# Reading a nanobody interface, mutation by mutation

The nanobody in this study covers a surface of helices and loops on a response regulator receiver protein from Anaeromyxobacter. The patch is rich in arginine, with nonpolar side chains among the charges and a helix carrying acidic residues. All structures and binding effects here are computed; none of these binders has been made or measured.

Target sequence: MPLLVSVRDLVFRSKIHAAAERLGVTVRFAPRGARLSDAARELGQGTVIADLSEPGVLDEVRAARQAGLPVRVIGFLGHVEVELAGAARAAGVDEVISRGQFVQRLDGLLTEHAG

Starting nanobody: EVQLLESGGGEVQPGGSLRLSCAASGFTIRDYEMSWYRQAPGKQREWVSTIDFEDFTFYAESVKGRFTISRDNAKNTLYLQMSSLRAEDTAVYYCAAGSFFDDDSSSGDPFGEDYWGQGTLVTVKP

Structure prediction before any mutation:
Amino acid sequence: MPLLVSVRDLVFRSKIHAAAERLGVTVRFAPRGARLSDAARELGQGTVIADLSEPGVLDEVRAARQAGLPVRVIGFLGHVEVELAGAARAAGVDEVISRGQFVQRLDGLLTEHAG
Amino acid sequence: EVQLLESGGGEVQPGGSLRLSCAASGFTIRDYEMSWYRQAPGKQREWVSTIDFEDFTFYAESVKGRFTISRDNAKNTLYLQMSSLRAEDTAVYYCAAGSFFDDDSSSGDPFGEDYWGQGTLVTVKP
Repeated sequence: MPLLVSVRDLVFRSKIHAAAERLGVTVRFAPRGARLSDAARELGQGTVIADLSEPGVLDEVRAARQAGLPVRVIGFLGHVEVELAGAARAAGVDEVISRGQFVQRLDGLLTEHAG
Repeated sequence: EVQLLESGGGEVQPGGSLRLSCAASGFTIRDYEMSWYRQAPGKQREWVSTIDFEDFTFYAESVKGRFTISRDNAKNTLYLQMSSLRAEDTAVYYCAAGSFFDDDSSSGDPFGEDYWGQGTLVTVKP
């Protein structure tokens, strides 16, 4: 199953790419200019990892859900933000984790969700 | 000197086709994410399509099925084949190149692209 990464932060993109190379798994990165929903549509089915702190990302998750895209969305956010976590689940994010949990779990997420 | 030079723009009737080209010099497009953007009069520049350095392609919903991005690494040229053109496709089309992991050129650029072309005008008649 393909794994799409919708993360604009270059440090995080570099971490994810380095981990994917080390683990020998394939990851697709959403173009920095693209909307998450458009990139997810090109994926077809699979998993999307999203940085929930990015402007407009929840609107894009809603758009993906309205389009019926068969994707699982795992989102991470910085800091404990109860309001953002709640909004993310309401928008259709399947799993919301902290940035710390994301970094700690990165290798597992890549091996479980990337093919 | 780095340069991206678009060509192929012009006037076309609704339903028509055009092929845009973007010739790159001063760098190798194989090593970059290559993208097309467009800007209609009075509108913000918007992303259209990207081909990454592994030739995976992405399209904005508004152009999916009508536009095809491709590149010829030997000619160092990016292409956008446009078909079934509509009035809302009228815009200046820009070629852009962004390094996948380099963060030194995103300063001042809202899309994070390293290089931009000057644009080529596509006008779809009403």

Residues are numbered sequentially along each chain, without an antibody numbering scheme. Each mutant is compared with the parent sequence, the best design up to that point.

## 1. D to P at position 104

Binder D104, in CDR3, has no steady contact with the target. With proline, predicted binding is stronger, and the mutation is kept.

P104 rests against target R13. Elsewhere, binder F100 gains a backbone hydrogen bond to R13, while target R32 gains a salt bridge with binder E33 and packing from binder E113. Proline restricts the backbone, so it may hold the loop in a shape that fits this surface.

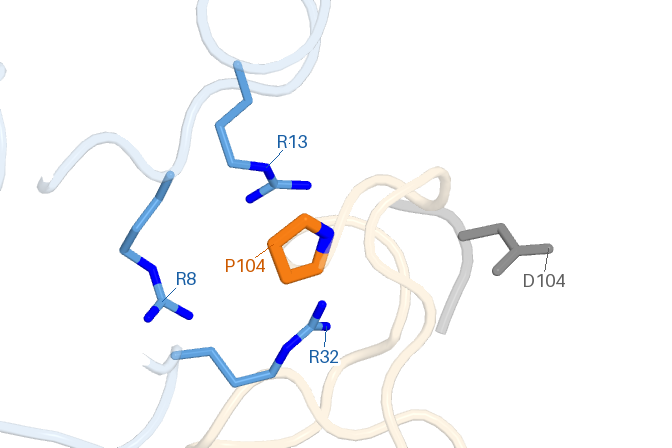
D to P at position 104, with the old binder laid onto the new pose, the old side chain gray, the new one orange, and target R8, R13 and R32 blue. Dashes in these pictures mark polar contacts in a single prediction; a bond that most other predictions lack is treated as absent in the text.

## 2. F to L at position 100

Binder F100, in CDR3, lies against target R13, H17 and F29 and has a backbone hydrogen bond to R13. The leucine mutant scores below the parent sequence and is dropped.

L100 still touches H17 and F29 but loses R13, and binder E33 loses its bonds to target R32. Despite new packing by binder F101 and D102, leucine seems too small to replace the ring.

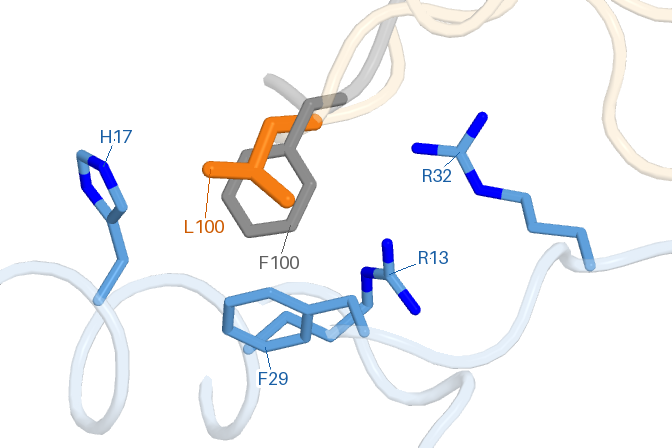
F to L at position 100, with target R13, H17, F29 and R32.

## 3. S to D at position 99

Binder S99, in CDR3, makes a backbone hydrogen bond to target R32. Aspartate is predicted to stabilize the complex and joins the parent sequence.

D99 makes the same bond, so the contacts do not explain the gain. A negative charge near the arginine may help.

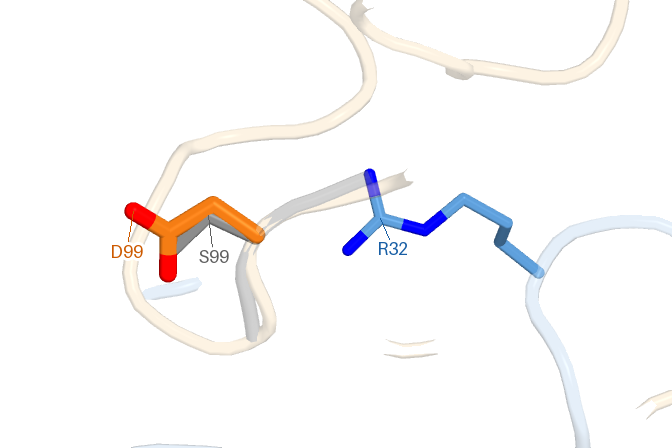
S to D at position 99, beside target R32.

## 4. F to M at position 58

In CDR2, binder F58 touches target L4, R28, P31, A39 and E42. Methionine brings a predicted loss, so phenylalanine stays.

M58 keeps these contacts except L4, and binder Y59 loses its backbone hydrogen bond to target E42. A flexible chain probably fills this space less well than a broad, rigid ring.

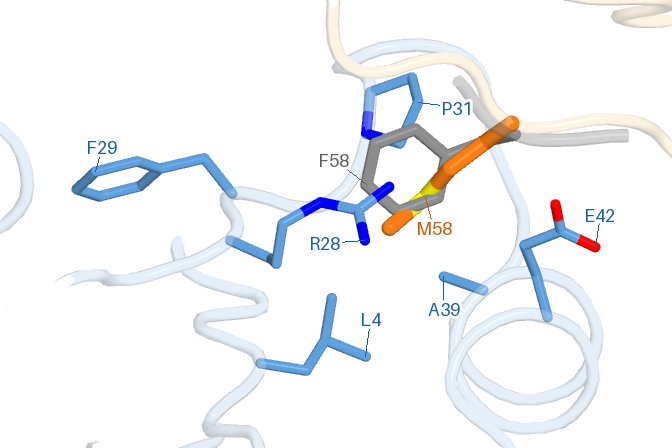
F to M at position 58, among target L4, R28, F29, P31, A39 and E42.

## 5. E to Q at position 113

Binder E113, in CDR3, leans on target R32. Predicted binding is weaker with glutamine, and the parent sequence stands.

Q113 only grazes R32. Binder D102 gains a backbone hydrogen bond to that arginine, but binder E33 loses its salt bridge to it. Contacts from binder T57 to target R28 and binder P104 to target R8 also disappear. Looser packing around R32 may be responsible.

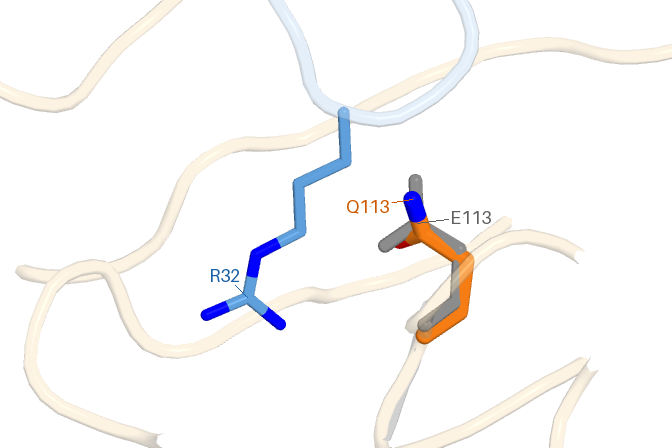
E to Q at position 113, beside target R32.

## 6. F to S at position 58

Serine replaces the binder ring that spans target L4, R28, P31, A39 and E42. This mutant scores far below the parent sequence and is discarded.

Its position on the target cannot be predicted reliably, so there are no new contacts to read. A small polar side chain presumably leaves the nonpolar patch uncovered.

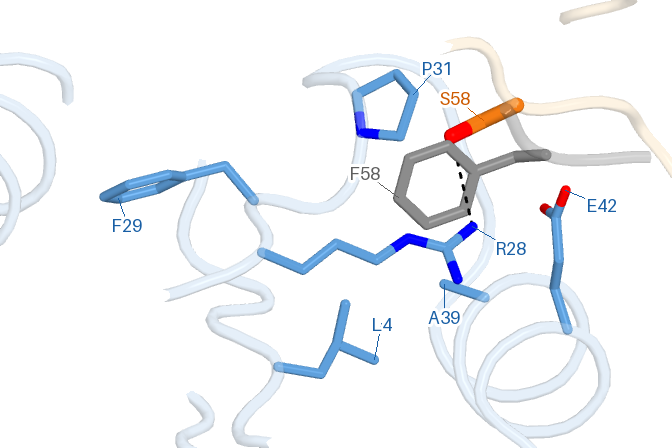
F to S at position 58, with target L4, R28, F29, P31, A39 and E42.

## 7. E to Q at position 54

Binder E54, in CDR2, sits near target E21, which is also negative. The glutamine mutant is a better predicted binder and becomes the parent sequence.

Q54 forms a hydrogen bond to the backbone of target V27, although binder T57 and F58 lose contact with target R28. The neutral amide likely relieves repulsion while supplying a hydrogen bond donor that glutamate lacks.

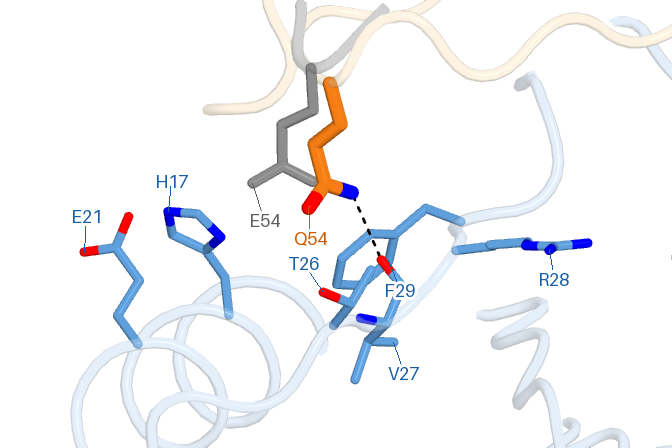
E to Q at position 54, with target H17, E21, T26, V27, R28 and F29.

## 8. G to Y at position 112

Binder G112, in CDR3, has a backbone hydrogen bond to target R32. Tyrosine is predicted to destabilize the complex and is not kept.

Y112 loses the bond and hardly meets R32. Glycine may permit a close approach or a backbone shape that a bulky residue cannot.

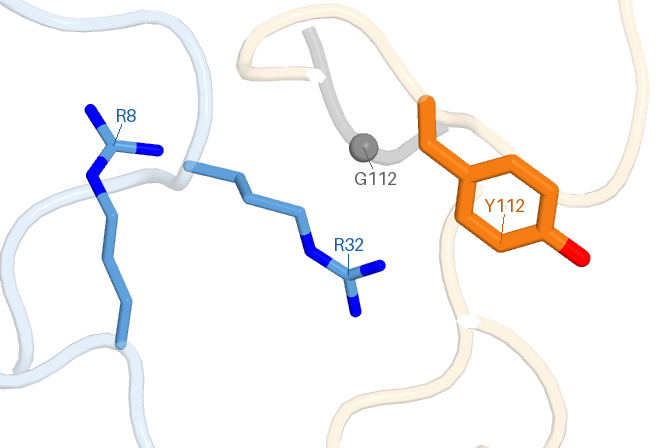
G to Y at position 112, with target R8 and R32.

## 9. F to L at position 100

This mutation now enters a parent sequence carrying D99 and Q54, in which binder F100 still touches target R13, H17 and F29. Predicted binding is weaker, and F100 remains.

L100 keeps the backbone bond to R13 but packs only against F29, and the salt bridge between binder E33 and target R32 is lost. In both backgrounds, leucine appears unable to span what the ring covers.

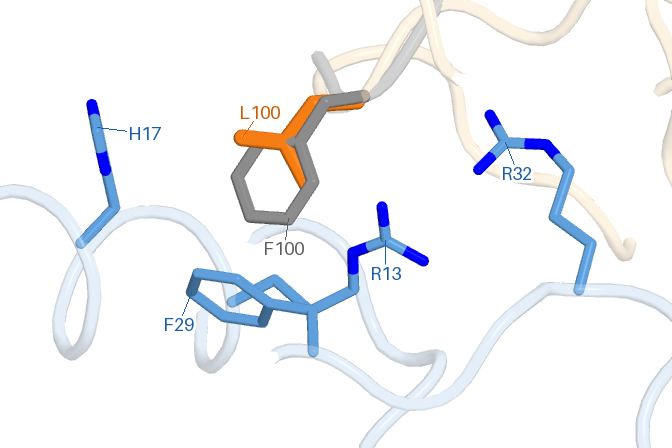
F to L at position 100, among target R13, H17, F29 and R32.

## 10. F to I at position 101

Binder F101, in CDR3, rests on target H17. Isoleucine causes a large predicted loss and is set aside.

I101 leaves H17 and merely brushes target L10, though binder E33 gains a hydrogen bond to the backbone of target R32. A flat ring probably suits the histidine better than a short, branched chain does.

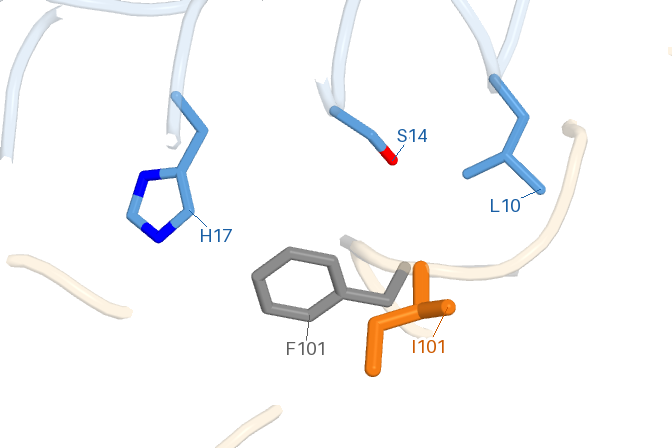
F to I at position 101, with target L10, S14 and H17.

## 11. F to I at position 58

Binder F58 now contacts target L4, P31 and A39. The isoleucine mutant is a far poorer predicted binder and is dropped.

I58 touches target P31 and E42 but misses L4 and A39, and binder Q54 loses its bond to target V27. Taken with methionine and serine, this suggests that the site needs the ring's reach and shape as well as its hydrophobicity.

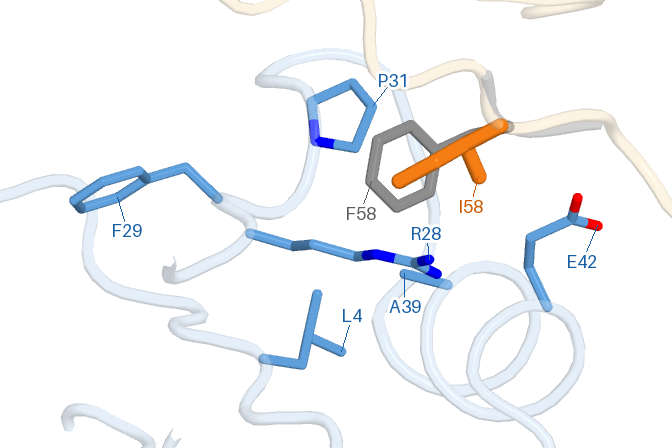
F to I at position 58, among target L4, R28, F29, P31, A39 and E42.

## 12. Y to F at position 59

Binder Y59, in CDR2, makes a backbone hydrogen bond to target E42. With phenylalanine, predicted binding is essentially unchanged, and the parent sequence keeps tyrosine.

F59 retains the bond. Because that bond uses the main chain, the tyrosine hydroxyl probably contributes little.

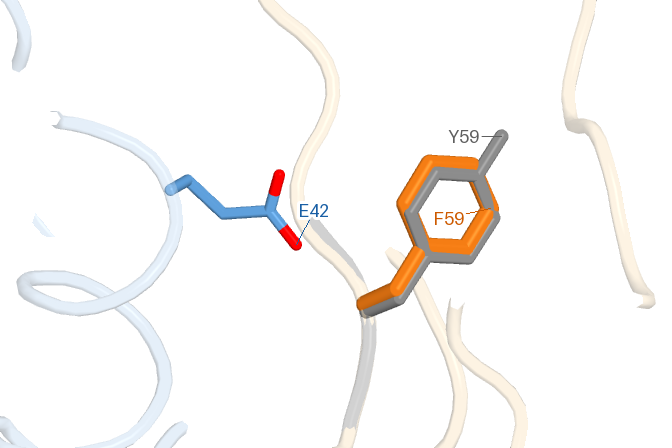
Y to F at position 59, beside target E42.

## 13. F to Q at position 100

Glutamine replaces the binder ring that lies against target R13, H17 and F29. Predicted binding is much weaker, so the mutation is rejected.

Q100 loses the backbone bond to R13 and makes only glancing contact with target L10, R13, F29 and R32. New contacts from binder E33 and F101 do not compensate. Leucine preserves some nonpolar packing, which may explain why a polar amide costs more.

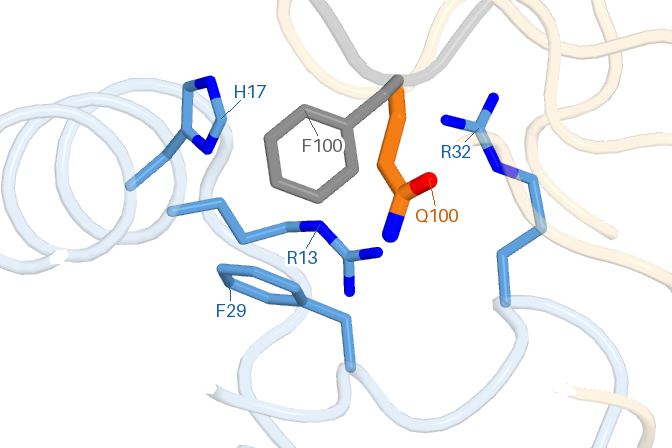
F to Q at position 100, with target R13, H17, F29 and R32.

## 14. T to F at position 50

Binder T50, in CDR2, sits against target P31. Phenylalanine is predicted to destabilize the complex severely, and threonine stays.

F50 still touches P31. Binder F58 regains target R28, but binder Y59 loses its backbone bond to target E42. The larger side chain may crowd the interface and shift its neighbors.

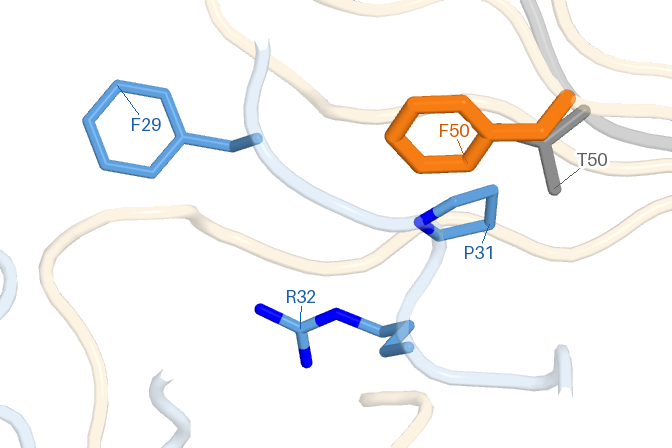
T to F at position 50, with target F29, P31 and R32.

## 15. E to M at position 113

Binder E113 lies alongside target R32. The methionine mutant scores about level with the parent sequence and is not carried forward.

M113 maintains that packing. Binder E33 trades its salt bridge with R32 for a bond to the arginine's backbone and contact with target P31, while binder D102 gains a backbone bond to R32. Methionine and glutamine both remove the charge, but only glutamine loses the packing and scores lower, so packing may matter more than charge here.

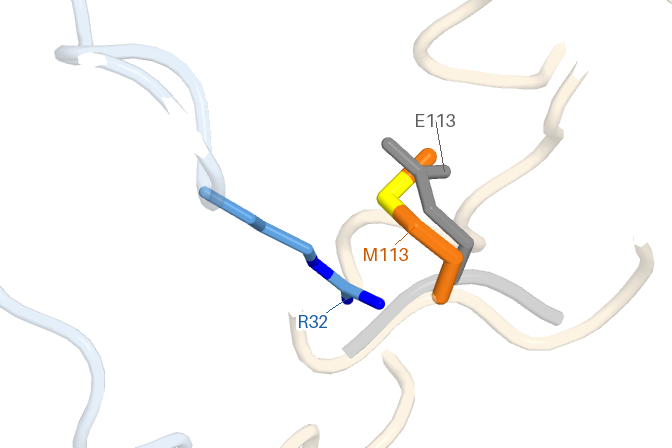
E to M at position 113, beside target R32.

## The resulting design

The best design combines D to P at position 104, S to D at position 99 and E to Q at position 54. Its predicted binding is far stronger than that of the starting nanobody, and its interface is modelled with confidence.

Final sequence: EVQLLESGGGEVQPGGSLRLSCAASGFTIRDYEMSWYRQAPGKQREWVSTIDFQDFTFYAESVKGRFTISRDNAKNTLYLQMSSLRAEDTAVYYCAAGDFFDDPSSSGDPFGEDYWGQGTLVTVKP

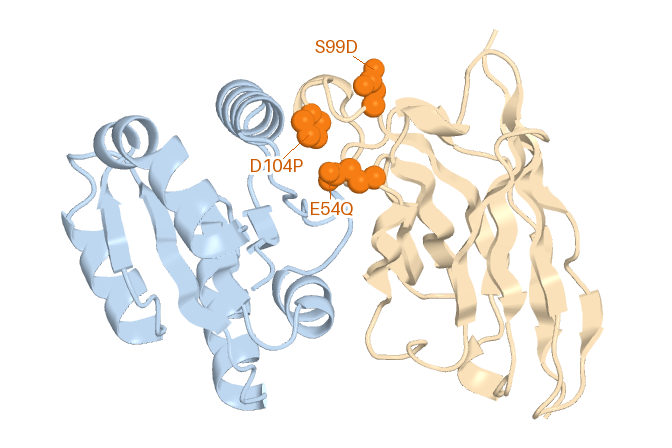
The whole final complex, with the target pale blue, the binder pale orange, and the side chains that differ from the start as orange spheres.

## What this target wants from a binder

The predictions favor aromatic rings at binder position 58, against target L4, P31 and A39; at 100, against target R13, H17 and F29; and at 101, against target H17. They also favor proline at binder position 104 and a neutral hydrogen bond donor at 54.

Around target R32, the favored binder has aspartate at 99, glycine at 112 and a side chain at 113 that packs against the arginine. Binder E33 and D114 form salt bridges to R32. In the binder framework, Y37 and W47 cover the target loop around G33, while E61 and K64 pair with target R41 and E42. These salt-bridging and framework residues are never mutated, so their individual importance is unknown.

The predictions argue against aliphatic or polar replacements for the key rings, added bulk at binder positions 50 and 112, and a negative charge facing target E21.